Reading a minibinder's interface with an S24 family peptidase

The binder covers a patch of loops, strands and helices on an S24 family peptidase from Brevundimonas, where nonpolar side chains lie among acidic residues and exposed backbone. All structures and binding outcomes here come from computation, and none has been measured.

The target sequence is: MVAINRERLRQIIAEQNTSARAVSLAVSSNSTLVRDILTGKSKNARGDTMAKIAEHLGVAVEELMTGVDAPVVRTAPELVELPVRGEVRAGAWLLVEDEAPPAETRPAARDPRFPNAAQWLSVVRGDSMNALVRGGRPAGIYDGDYVHCVDAVDVGYLPRTGDVVEVERIRFQGRERELTLKQVEVTNDGILLWPRSLNPRWSHPLEYREEPAEDVEVRIRGWVIQSLRLF

The starting binder, 74 residues long, is: MSELKFTPEEKEVIRKALKELGLPTSPTFVSYFAKLLEAQAEGLPGSIDPLSRGYMNEAYEAVQEYRARRAARR

Computed backbone of the complex, before any changes:
Amino acid sequence: MVAINRERLRQIIAEQNTSARAVSLAVSSNSTLVRDILTGKSKNARGDTMAKIAEHLGVAVEELMTGVDAPVVRTAPELVELPVRGEVRAGAWLLVEDEAPPAETRPAARDPRFPNAAQWLSVVRGDSMNALVRGGRPAGIYDGDYVHCVDAVDVGYLPRTGDVVEVERIRFQGRERELTLKQVEVTNDGILLWPRSLNPRWSHPLEYREEPAEDVEVRIRGWVIQSLRLF
Amino acid sequence: MSELKFTPEEKEVIRKALKELGLPTSPTFVSYFAKLLEAQAEGLPGSIDPLSRGYMNEAYEAVQEYRARRAARR
């Protein structure tokens, strides 16, 4: 009654800097073995095949299965004090020289995928993301919410359509900064950064550009991995 | 050693690698990706998102192969 955990297999292959082809050839003569498993062309693999894949990857075969009570105890994420780095507010340009380090922290579970990456909370101000939809479901982010960000450079963040990011705009040769939230759209022409708002004031995307346009530089600063709402 | 900034020819190698990986190939995306590679060029730290790490390894290897072939012609 156990099925293959394809997502976990895909994750382990990526974590070990290898490929489906390399793993397939290490455990069989069929170079597409693992690909066929991952794509669903092979609905079930033989138990000895999965054991060979697990042995090659250095993991327990149970990690590659679903619906099995694993004997491995996962350490629960510990709450840590993350800095409340500042506010994100569309249209609010602040002098960079006036920014002070935050004095406030809040307990949050550090994302265990990124133990050495900078992580922070930002406080949402205004209404630029109150109509956000993720995966076809309402996921609005409202005034007073917190967003949990990881540093985009630290984690090698690659933009994907649907992601929410913290966007920094810089103008007047670095003297002023705006911090906002945007939803990413990756197109054939580039990367668009959308507000998602019921307020028609916030209806136009930013274009991500390598070089400044009209003395405004646009940077993806953080990848938003969750939002937190206190009532 | 000089800065690890990629030449236009090397960015074309990156673009082709991204195409083979099924990733976007717009100039904006290629430049964004190349900047990540430049930041991480001596090895990907353990904090890198595992999916990104795989893509970056593939593209960096392609650039290193291009560089090796060009050096061999001298």

The binder meets the target mainly through its second helix, the following loop and the start of its third helix. Each design edits the best one so far, called the working design, and is compared with it.

What happens when S47A and S52A remove two binder hydroxyls? Loop residue S47 hydrogen-bonds to the backbone of target N116, and S52, in the third helix, to that of target G156. The result is a predicted loss, so both serines stay. The alanines only graze the target, probably because a methyl group cannot replace either hydrogen bond.

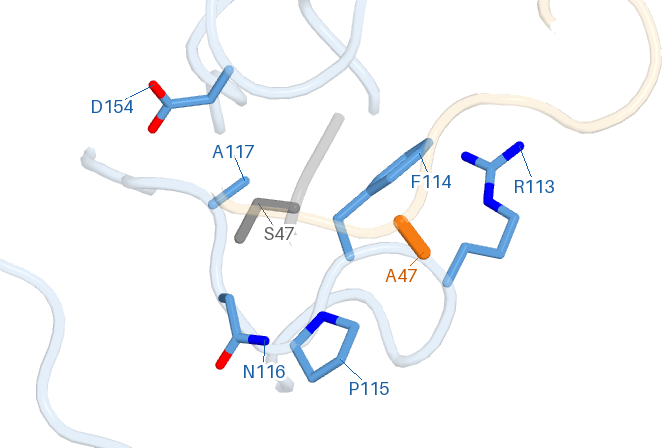
S47A beside target F114, N116 and D154, with the old side chain gray, the new one orange and target residues blue. Here and below, any dashes link polar atoms that lie close in one sampled model; some don't hold up in repeat predictions, and the text doesn't count them.

How do the aromatic edits L36W and D49F fare? In the second helix, L36 rests on target G156 and L158, while loop residue D49 touches target F114 and pairs its backbone with target V155. The design ranks far worse and is dropped. It has no reliable modelled placement, so crowding by the larger rings is only a guess.

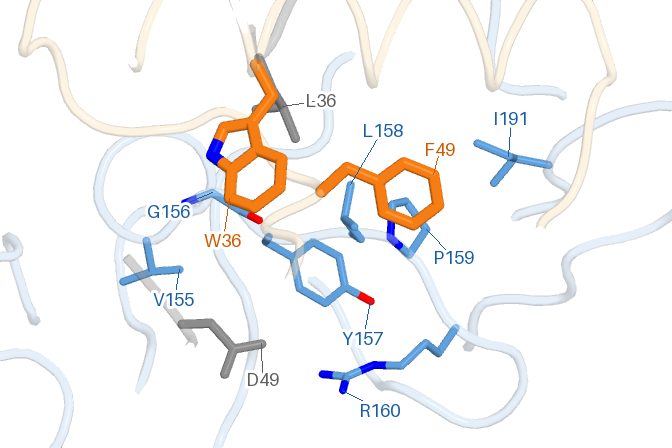
L36W and D49F laid onto the earlier design's pose, near target V155, G156 and L158.

What do S47D and I48P do to the loop? S47 bonds to the backbone of target N116, and I48 lies against target V155. The pair is predicted to be harmless, but brings no gain and is not kept. The binder shifts, and D47 hydrogen-bonds to target N116, A117 and D154, while P48 makes little contact. The new bonds and lost packing may cancel out.

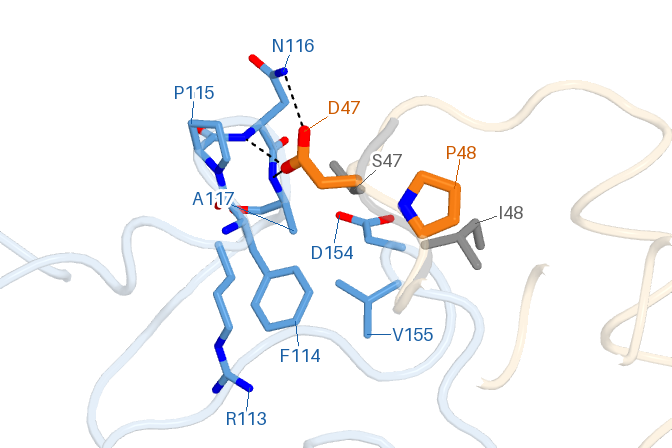
S47D and I48P near target N116, A117, D154 and V155, with the old binder laid onto the new pose.

And K35Y with D49E? K35, in the second helix, touches target E210, and D49 meets target F114 and V155. The modelled interface deteriorates, so the starting binder stands. Y35 now touches target V153, while E49 keeps the old contacts and adds a salt bridge to target R160. These contacts do not explain the loss, but they show that an added salt bridge is no guarantee of progress.

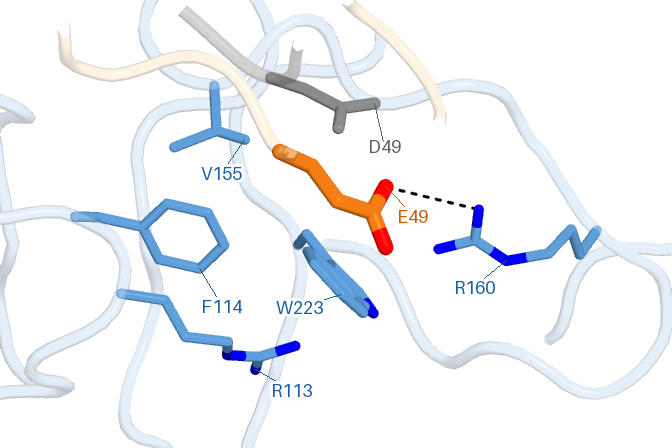
D49E among target F114, V155 and R160.

What follows from T28A alone? This second-helix threonine sits against target G190, I191 and Y208. The edit is predicted to be helpful and enters the working design. A28 keeps only the Y208 contact, but binder F29, Y32 and L36 gain contacts with target P159, I220 and V153, respectively, as some contacts with target E210 and L158 go. The smaller side chain probably lets the helix settle more comfortably.

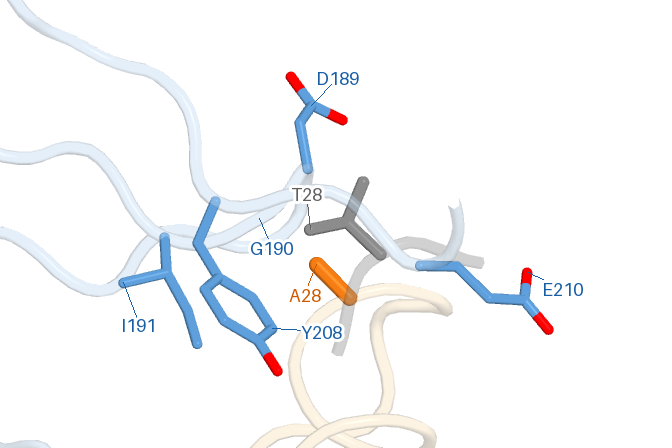
T28A facing target G190, I191 and Y208.

Do M56F and E61D, both in the third helix, make a difference? M56 only brushes target G156, as E61 does target S19. The design ranks about the same and is set aside. In a shifted pose, F56 lies on target G156 and L158, and D61 finds no steady partner. Lost contacts with target Q11, A14 and T18 may offset the ring's packing.

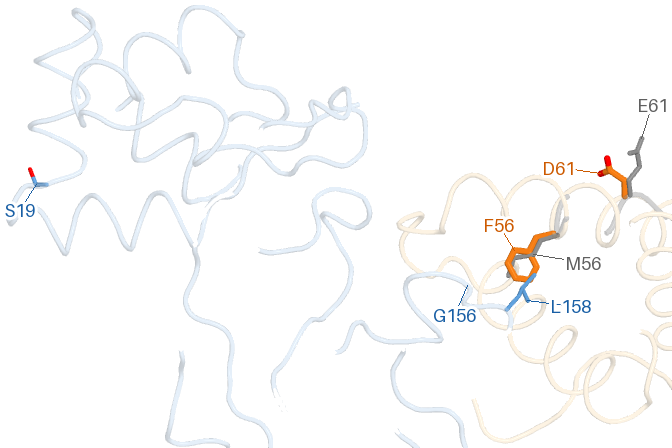
M56F and E61D with target S19, G156 and L158.

What if G46Y puts a ring in the loop, where the glycine hardly reaches target D154? The prediction is essentially unchanged, and the glycine stays. Y46 leans on D154, but the backbone bond between binder S47 and that target residue disappears, perhaps making an even trade.

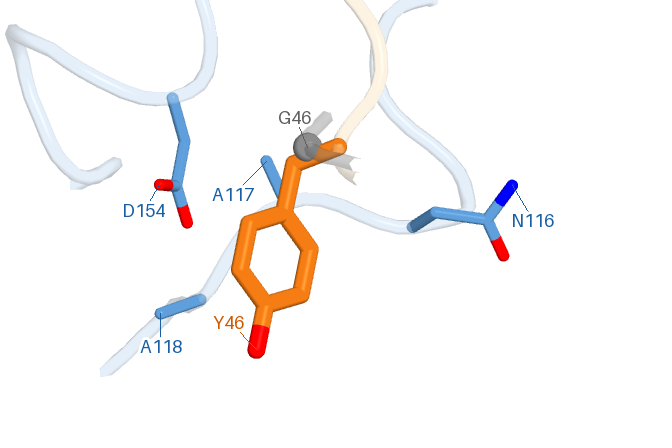
G46Y near target N116, A117 and D154.

How does the third helix respond to R53S? In the working design, R53 lies against target A14. The edit is predicted to be harmful and is discarded. The serine just skims target N17, the binder shifts, and its S47 loses contacts with target F114 and D154. The arginine's long reach may help hold the binder's orientation.

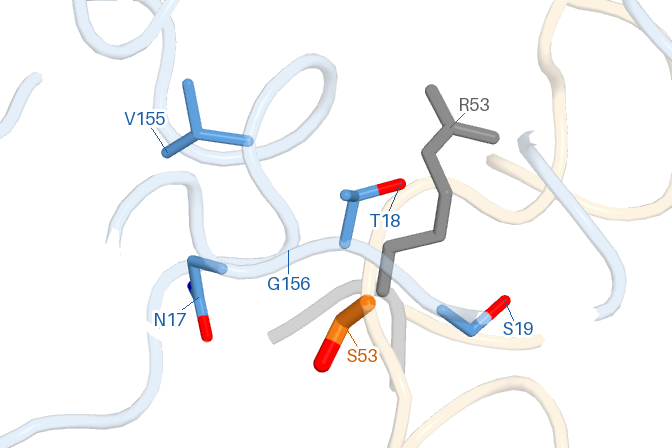
R53S near target N17, T18 and S19, with the old binder laid onto the new pose.

What comes of E20A with Y32F? First-helix E20 scarcely meets target R35. Y32, in the second helix, nestles against target P159, Y208 and I220 and hydrogen-bonds to the backbone of target Y157. This design ranks worse and is not kept. A20 has no steady contact, while F32 retains the packing without the bond, and binder S47 also loses hydrogen bonds. The missing hydroxyl is the likelier cause, though it is not tested alone.

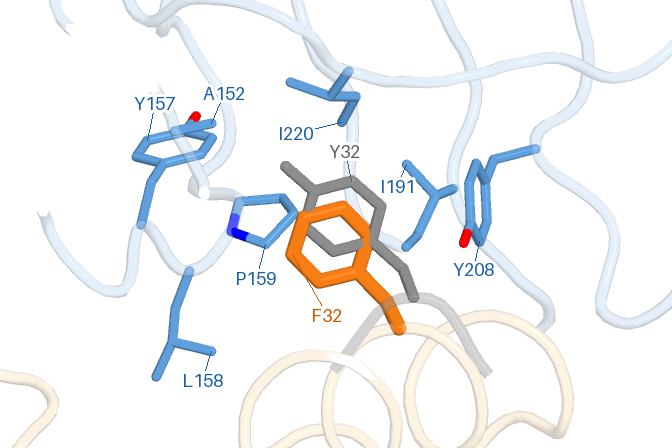
Y32F among target Y157, P159, Y208 and I220.

Where do A28Q and R53E lead? A28 touches target Y208, and R53 touches target A14. They bring a large predicted loss, and neither is retained. Q28 adds contact with target G190 and a hydrogen bond to target E207, but E53 has no steady partner. Renewed bulk at 28 and removal of the arginine may both contribute, in line with the single edits at those positions.

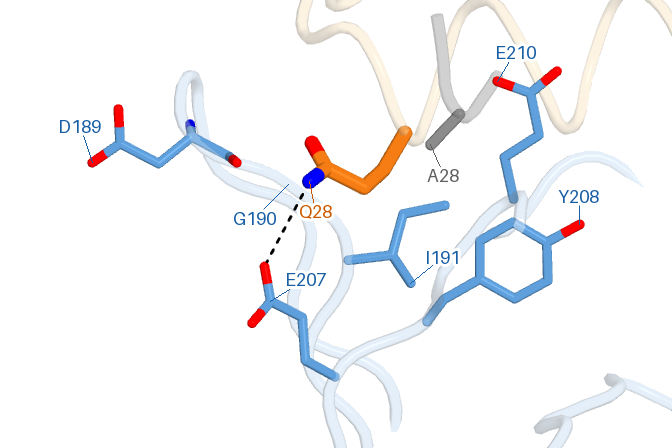
A28Q beside target G190, E207 and Y208.

What about two serines, P27S and G46S? P27, at the start of the second helix, grazes target E210, and G46 grazes target D154. The modelled interface improves, and both edits join the working design. Neither serine makes much contact, though binder I48 gains a backbone bond with target D154 while S47 loses its bond to target N116. The contacts offer no clear explanation, and altered backbone preferences are one possibility.

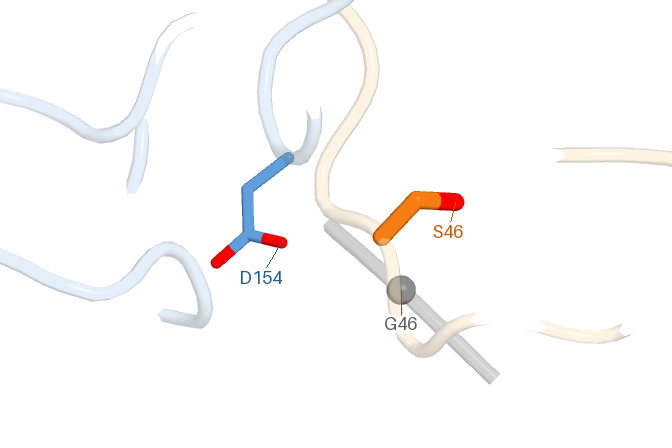
G46S next to target D154.

How does the binder take A28L with M56Y? A28 rests on target Y208, and M56 lightly touches target G156. The predicted loss is large, so the working design is unchanged. The variant cannot be placed with confidence. Since a ring at 56 was tolerated earlier and alanine was favored at 28, the leucine is the stronger suspect.

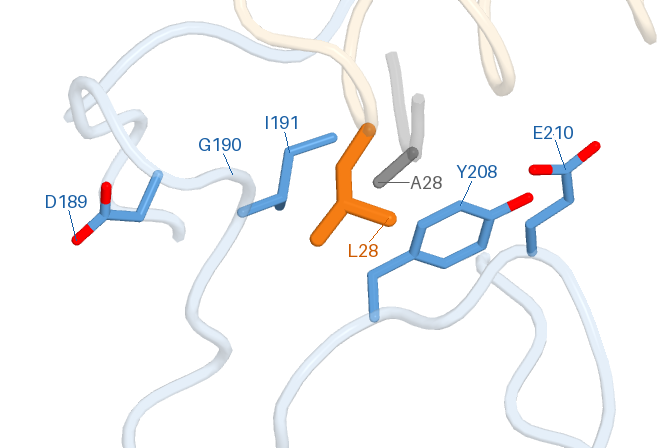
A28L laid onto the earlier design's pose, near target G190, I191 and Y208.

What does S47D do alongside D49L? S47 now lies against target N116 and A117, and D49 still meets target F114 and V155. The pair gives a predicted gain and is carried forward. D47 fits along target F114 through A117, hydrogen-bonding to N116 and A117 and pairing backbones with target D154. L49 keeps the backbone bond to target V155 and packs against its side chain, along with target F114 and W223. The pose shifts, and binder L21 and G22 form backbone bonds with target G47 and D48. Aspartate plausibly suits the loop's hydrogen-bond donors, and leucine the nonpolar patch, but neither edit can take sole credit.

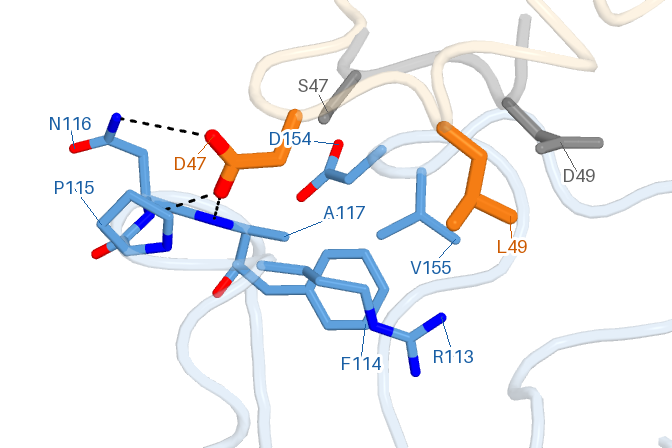
S47D and D49L against target F114, N116, A117, D154 and V155.

What if L36S is combined with the reversal D47S? L36 covers target V153 and G156, and D47 holds the bonds just described. The design ranks far worse and is dropped, with no dependable pose to inspect. It probably sacrifices both nonpolar packing and hydrogen bonds, although the two effects cannot be separated.

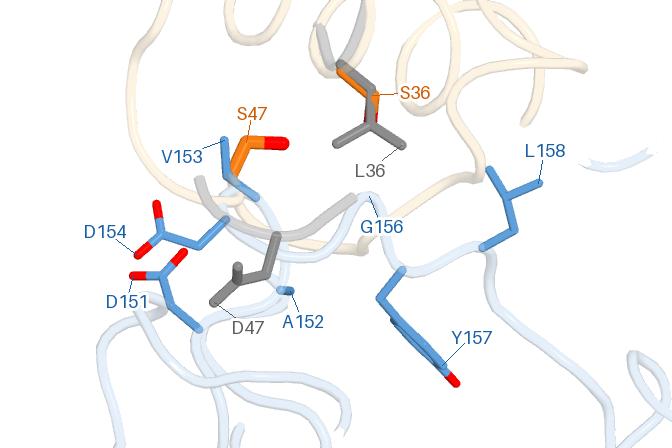
D47S and L36S laid onto the earlier design's pose, near target V153, D154 and G156.

How do S26P and Y55F compare with the residues they replace? S26, just before the second helix, touches target D189, and third-helix Y55 lies on target L158. The modelled interface deteriorates sharply, and both edits are left behind. P26 spreads over target N188, D189 and G190, but F55 nearly loses L158, and the shifted binder gives up its backbone bonds to target G47 and D48. A stiffer loop or a displaced ring could be responsible.

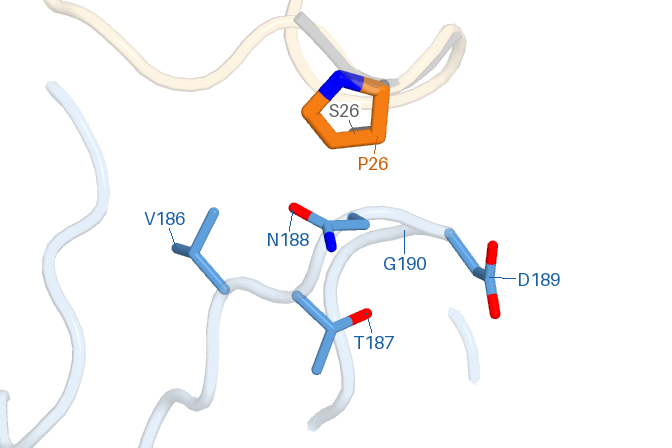
S26P near target N188, D189 and G190, with the old binder laid onto the new pose.

What is the effect of K11H with F29Q? First-helix K11 forms a salt bridge with target E210, and second-helix F29 presses on target I191. The pair is predicted to be very harmful and is rejected. H11 has no steady contact, Q29 only brushes target V186 and I191, and the binder shifts, losing its bonds to target G47 and D48. Histidine is shorter than lysine and mostly uncharged, and glutamine is a poor match for nonpolar surface, so either could contribute.

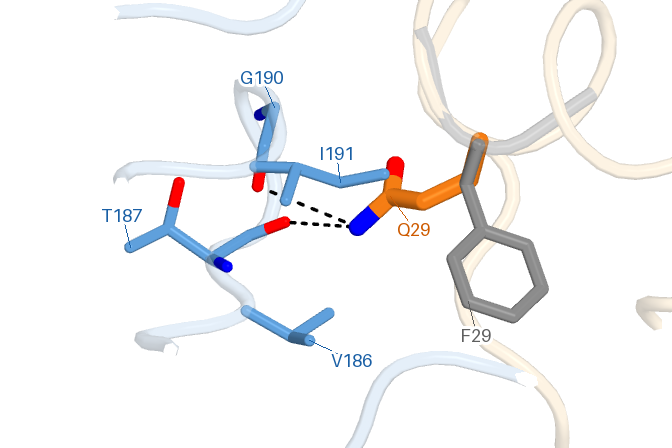
F29Q near target V186 and I191, with the old binder laid onto the new pose.

The best design overall carries P27S, T28A, G46S, S47D and D49L. It ranks far better than the start, and its interface is predicted with confidence.

Its sequence is: MSELKFTPEEKEVIRKALKELGLPTSSAFVSYFAKLLEAQAEGLPSDILPLSRGYMNEAYEAVQEYRARRAARR

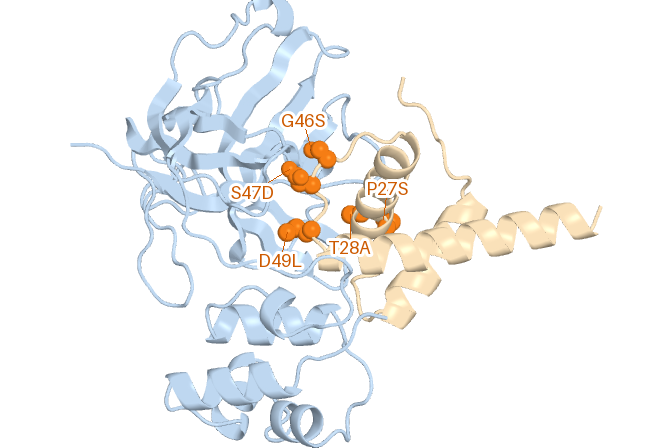
The final complex, with the target pale blue, the binder pale orange and side chains that differ from the start as orange spheres.

Against this target, the predictions favor a closely seated second helix, with a small alanine at binder position 28 facing target I191 and Y208. Around it they favor nonpolar side chains at 29 and 36, and a tyrosine at 32 whose hydroxyl reaches the backbone of target Y157. In the binder's loop, they favor aspartate at 47 to bond with target N116 and A117, together with leucine at 49 for target F114, V155 and W223. Serines at 27 and 46 help as a pair.

The predictions also favor keeping binder R53 and, on the weaker evidence of paired edits, K11, S26, S52 and Y55. They disfavor designs with bulk at 28, large rings at 36 and 49 together, polar replacements at 29 or 36, or missing hydroxyls at 32 or 52. A new contact is best judged by what the rest of the interface gives up to make it.